User: The target is a DUF2087 domain-containing protein from Oscillospiraceae.

Target sequence: MTAPELSAQEKERILRGAVSSLSPLRLKVLPSKTAKKLVVLEAVAELFYPGETYTQAEVNARLEEIYPDPVTLRRDLVDFHFLCRTSDGARYWRPEPMQK

Starting nanobody, numbered sequentially: QVQLVESGGGLVQAGGSLRLSCAASGRTDDILIMGWFRQAPGKEREFVAAIILYNGGTYYADSVKGRFTISRDNAKNTVYLQMNSLKPEDTAVYYCAAIEKPSSEIENESVYDYWGQGTQVTVSS

All structures and binding effects discussed here are computed, not measured.

What do the binder substitutions D29->L and I52->T do together?

Reply: The candidate ranks far lower. In the starting design, D29 in CDR1 grazes target M1 and T2, while I52 in CDR2 rests against target H81. Afterward, no reliable binding position emerges. The smaller, polar threonine may cover H81 poorly, but the two effects cannot be separated.

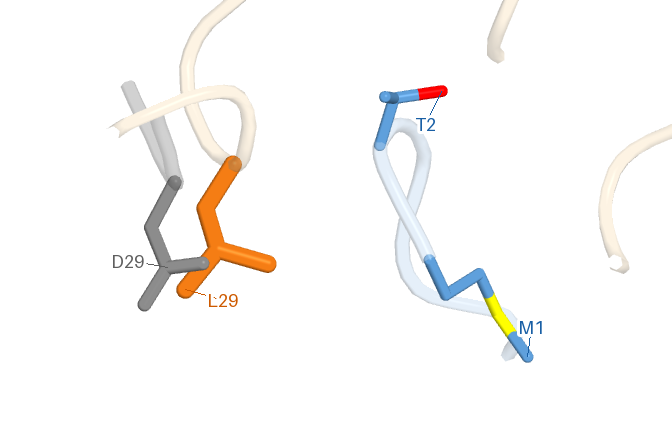
D29->L near target M1 and T2, with the old side chain gray, the new one orange and target residues blue. Only one of the repeated predictions is pictured each time, with dashes for its possible hydrogen bonds; a bond that most other predictions lack is treated as absent in the text.

User: What about N55->R in CDR2?

Reply: Predicted binding is stronger, and this becomes the template, the design that further substitutions build on. Asparagine only brushes target H81 and F82. Arginine hydrogen-bonds to the H81 backbone and lies against F82, probably helped by its longer reach.

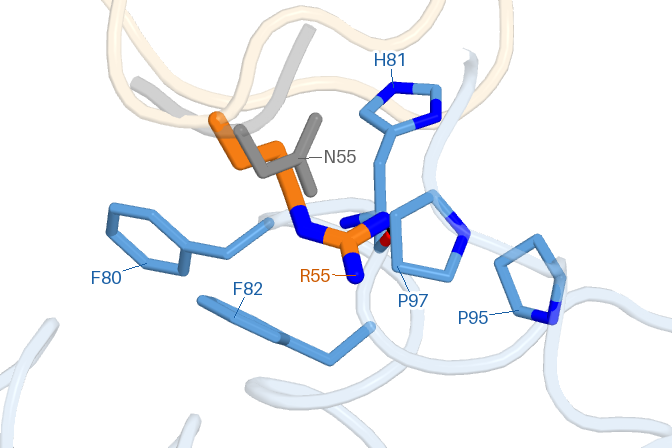
N55->R with target F80, H81, F82, P95 and P97.

User: And M34->F with S103->Q?

Reply: The pair is predicted to destabilize the complex greatly. Binder M34 in CDR1 scarcely meets target M1, and the backbone of S103 in CDR3 hydrogen-bonds to target H81. The candidate has no dependable placement. Either larger side chain might crowd its surroundings.

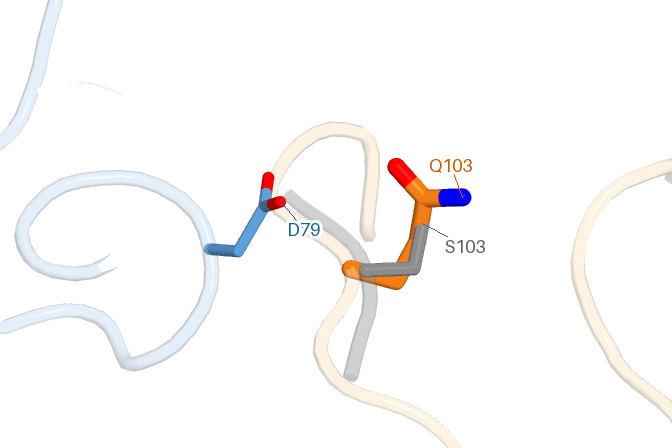
S103->Q beside target D79.

User: How does L53->R fare with P102->K?

Reply: It ranks far below the template, with no convincing docked arrangement. Binder L53 in CDR2 originally contacts target M1, and P102 in CDR3 sits against target D79 and F80. Both substitutions put charge where there was nonpolar contact, and losing proline may also loosen the loop.

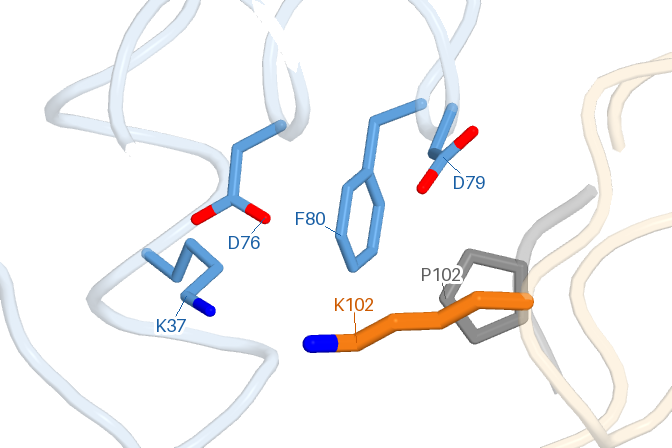
P102->K laid onto the earlier design's pose, with target K37, D76, D79 and F80.

User: What happens with R55->D?

Reply: Predicted binding is much weaker. Arginine's contacts with target H81 and F82 give way to an uncertain binding position. Aspartate is short and negative, so it probably suits neither a backbone carbonyl nor an aromatic face.

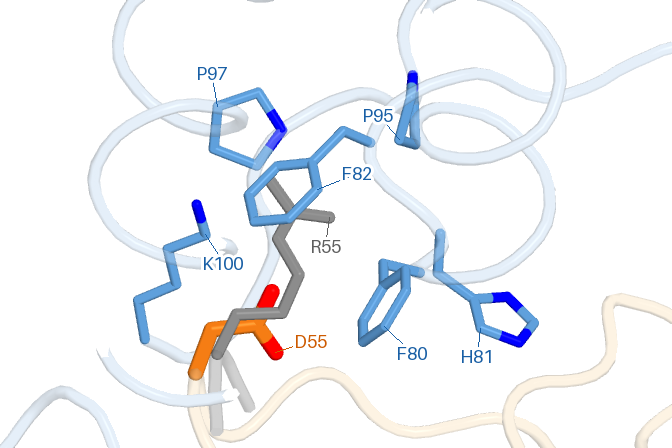
R55->D with target F80, H81, F82, P95, P97 and K100.

User: And Y59->L in CDR2?

Reply: This candidate ranks lower. Tyrosine hydrogen-bonds to target H81, whereas leucine keeps no consistent contact. Its shorter reach and lack of a hydroxyl likely explain the loss.

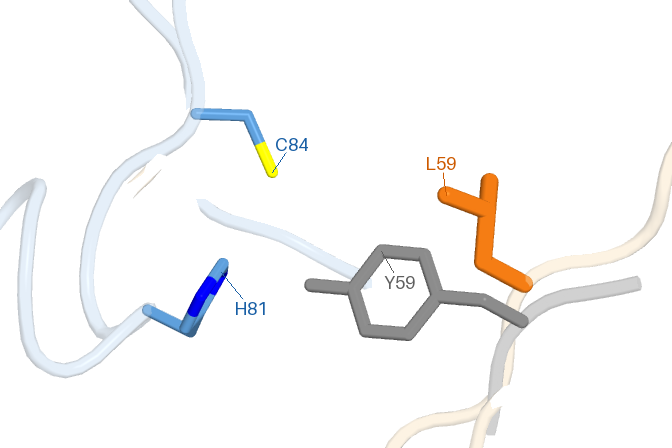
Y59->L near target H81 and C84.

User: What about Y54->N together with Y59->H?

Reply: Together they are predicted to destabilize the complex severely, leaving its arrangement unresolved. In the template, Y54 in CDR2 nestles against target L38, F80 and F82 and hydrogen-bonds to the F80 backbone, while Y59 bonds to target H81. Both replacements are shorter and may fall short of those partners.

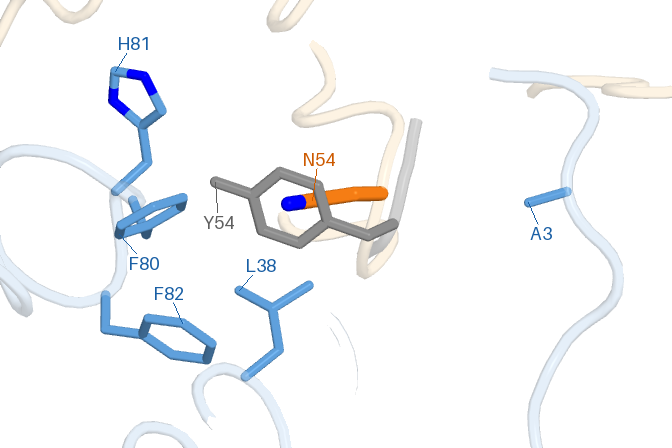
Y54->N with target A3, L38, F80, H81 and F82.

User: How do I31->L in CDR1 and R55->I compare?

Reply: The ranking is essentially unchanged, so the template stays. Binder position 31 loses its backbone hydrogen bond to target T2. Isoleucine at 55 keeps the F82 contact but drops the bond to H81.

The interface also shifts: binder I33 meets target H81, and Y54 leaves target F80 to touch P4 and hydrogen-bond to K11. These gains may offset the losses.

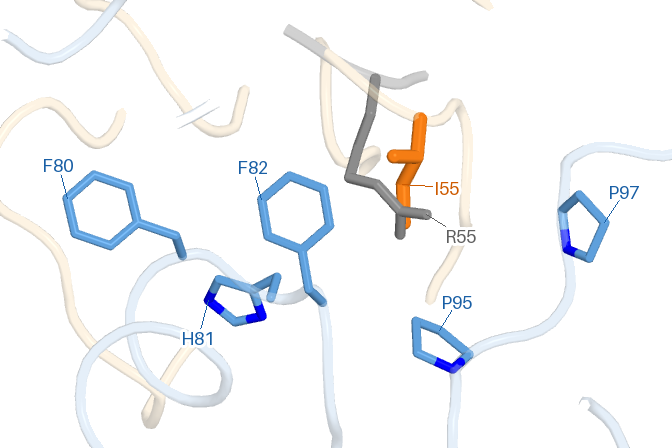
R55->I with target F80, H81, F82, P95 and P97.

User: What does L53->R do alone?

Reply: Predicted binding is far weaker. Leucine's contact with target M1 is replaced by no trustworthy fit, suggesting that methionine favors a nonpolar neighbor. This substitution could account for the earlier result with P102->K, whose own effect remains unknown.

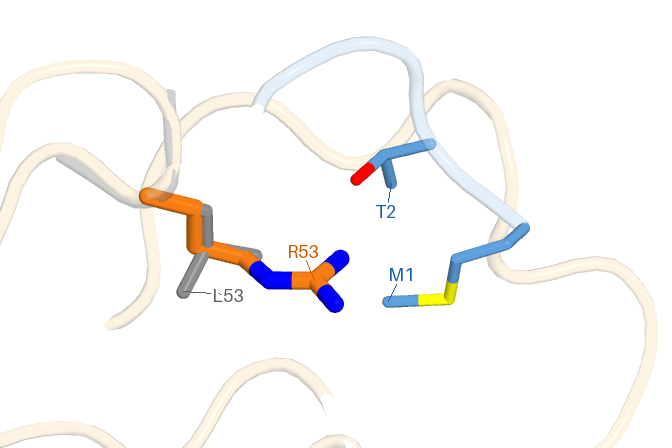
L53->R near target M1 and T2.

User: And L32->K in CDR1?

Reply: It ranks lower. Leucine makes only glancing contact with target T34 and F80, yet with lysine the binder's placement becomes uncertain. Such light contacts explain little, though a charge beside F80 may be unfavorable.

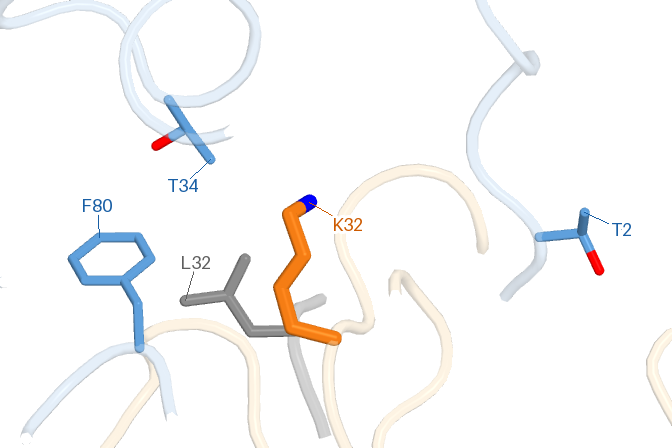
L32->K with target T2, T34 and F80.

User: What is the effect of Y54->L?

Reply: It is predicted to destabilize the complex markedly. Tyrosine engages target L38, F80 and F82, while leucine yields no credible docking. Being hydrophobic seems insufficient here: the broad ring, the hydrogen bond to the F80 backbone, or both probably matter.

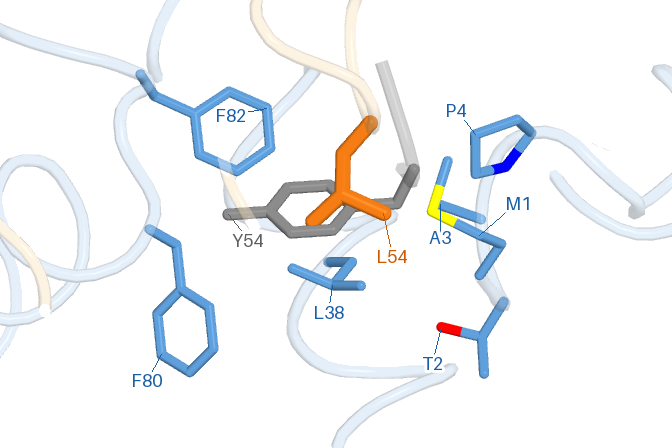
Y54->L with target M1, T2, A3, P4, L38, F80 and F82.

User: How about D29->E?

Reply: Predicted binding is about the same, and the substitution is not kept. In the template, the backbones of binder D29 and target T2 share a hydrogen bond, whereas glutamate just skims T2. That bond appears dispensable, at least with the negative charge preserved.

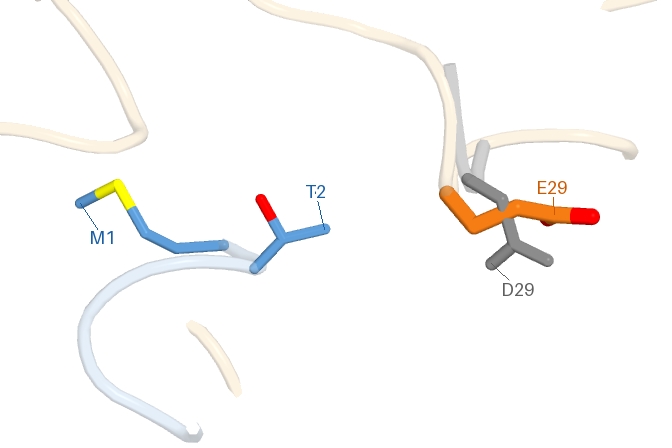
D29->E near target M1 and T2.

User: And S104->T in CDR3?

Reply: The candidate ranks lower. Serine and threonine both lie against target V78, so the contacts do not explain the drop. The added methyl group may fit awkwardly.

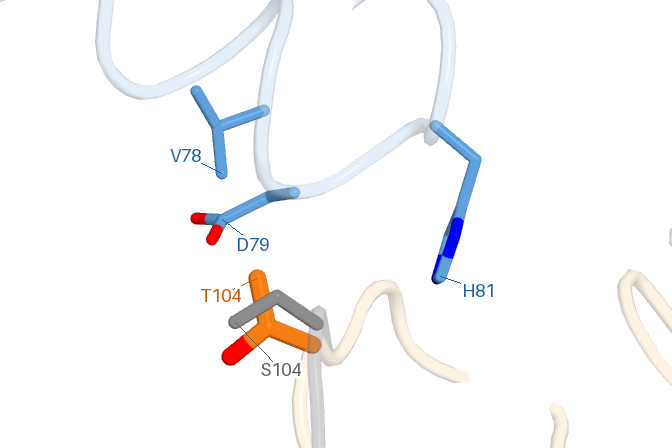
S104->T with target V78, D79 and H81.

User: What does L53->K do?

Reply: It ranks far lower. Leucine rests on target M1, but lysine, like arginine, leaves the binder without a well-defined position. Long, positive side chains appear unsuited to this spot.

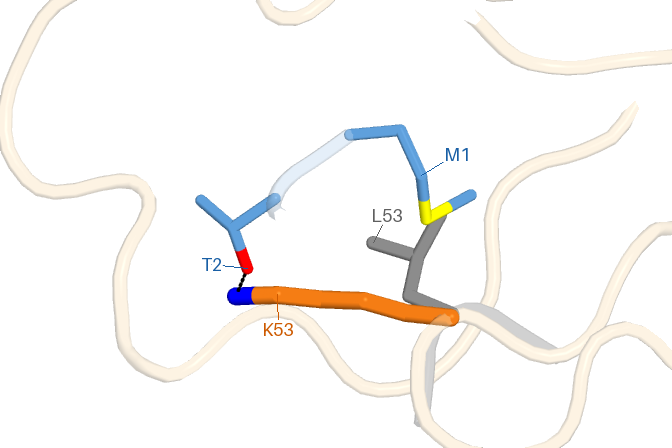
L53->K near target M1 and T2.

User: And S104->N?

Reply: Predicted binding is weaker, although asparagine preserves serine's contact with target V78. Both replacements tried here are larger than serine, which suggests limited room.

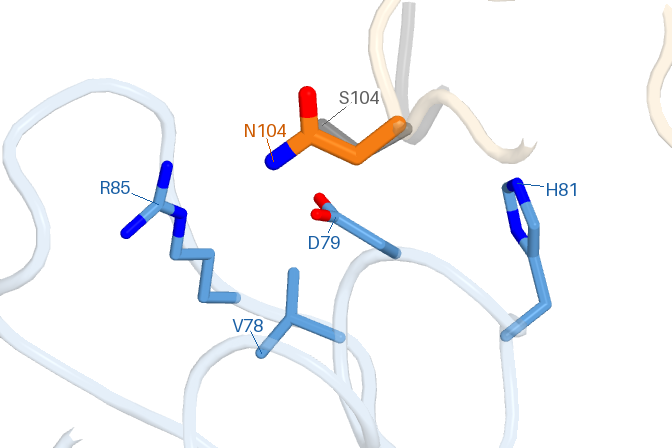
S104->N with target V78, D79, H81 and R85.

User: What about I31->L with S103->T?

Reply: The pair is predicted to stabilize the complex and becomes the template. Binder position 31 trades its backbone bond to target T2 for faint contact with M1 and T2. T103 keeps the backbone bond to target H81 and adds a backbone-to-backbone bond with target D79. Threonine's branching may steady the loop, but neither substitution is tested alone, so the credit stays with the pair.

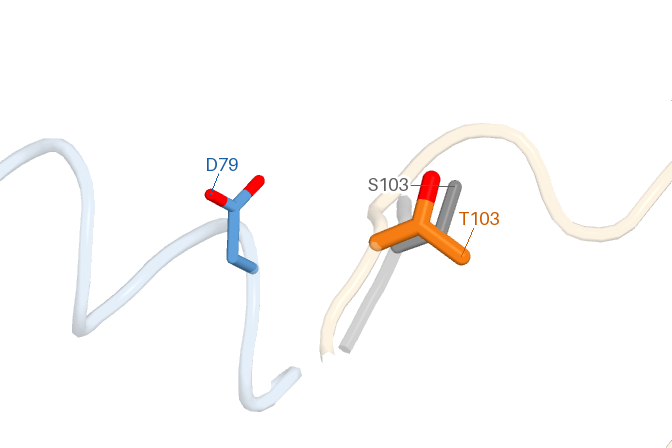
S103->T beside target D79.

User: How does G57->L in CDR2 fare?

Reply: It ranks higher and is carried forward. Glycine has no lasting target contact, while leucine reaches target P95. Covering that nonpolar ring plausibly extends the interface.

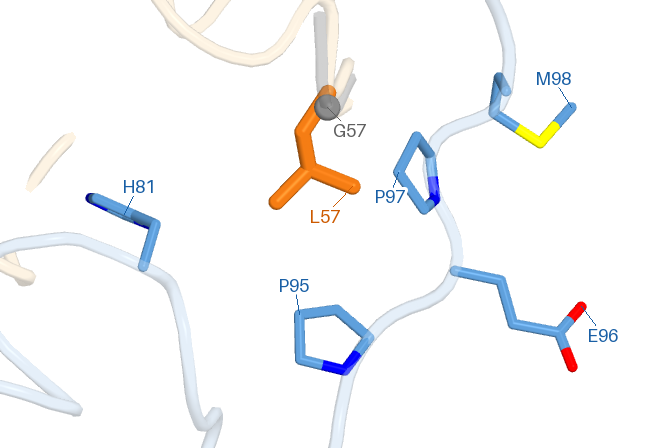
G57->L with target H81, P95, E96, P97 and M98.

User: Which design is best overall?

Reply: The one carrying I31->L, N55->R, G57->L and S103->T. It ranks far above the start, with moderate confidence in its predicted interface.

Final sequence: QVQLVESGGGLVQAGGSLRLSCAASGRTDDLLIMGWFRQAPGKEREFVAAIILYRGLTYYADSVKGRFTISRDNAKNTVYLQMNSLKPEDTAVYYCAAIEKPTSEIENESVYDYWGQGTQVTVSS

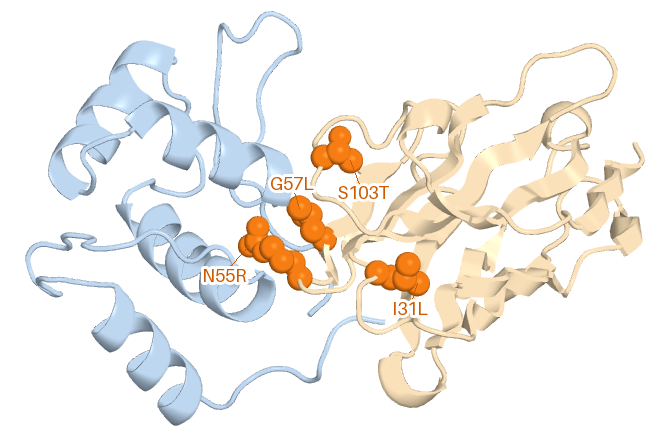
The whole final complex, with the target pale blue, the binder pale orange and side chains that differ from the start as orange spheres.

User: What does this target want from a binder?

Reply: The predictions favor gripping the target's V78 to F82 stretch with CDR2 and CDR3. On the binder, they favor tyrosine at 54 against target L38, F80 and F82, and at 59 for a hydrogen bond to target H81. Position 55 suits a side chain that reaches target F82: arginine improves on asparagine, and isoleucine holds level when paired with L31. Leucine suits 53 beside target M1 and 57 beside target P95.

In CDR3, the predictions favor small S104 against target V78, and T103, in combination with L31, bonding through its backbone to target D79 and H81. Binder I52 and P102 also contact this stretch, though neither is varied alone.

They disfavor positive charge at binder 53, lysine at 32, aspartate at 55, leucine in place of Y54 or Y59, and extra bulk at 104.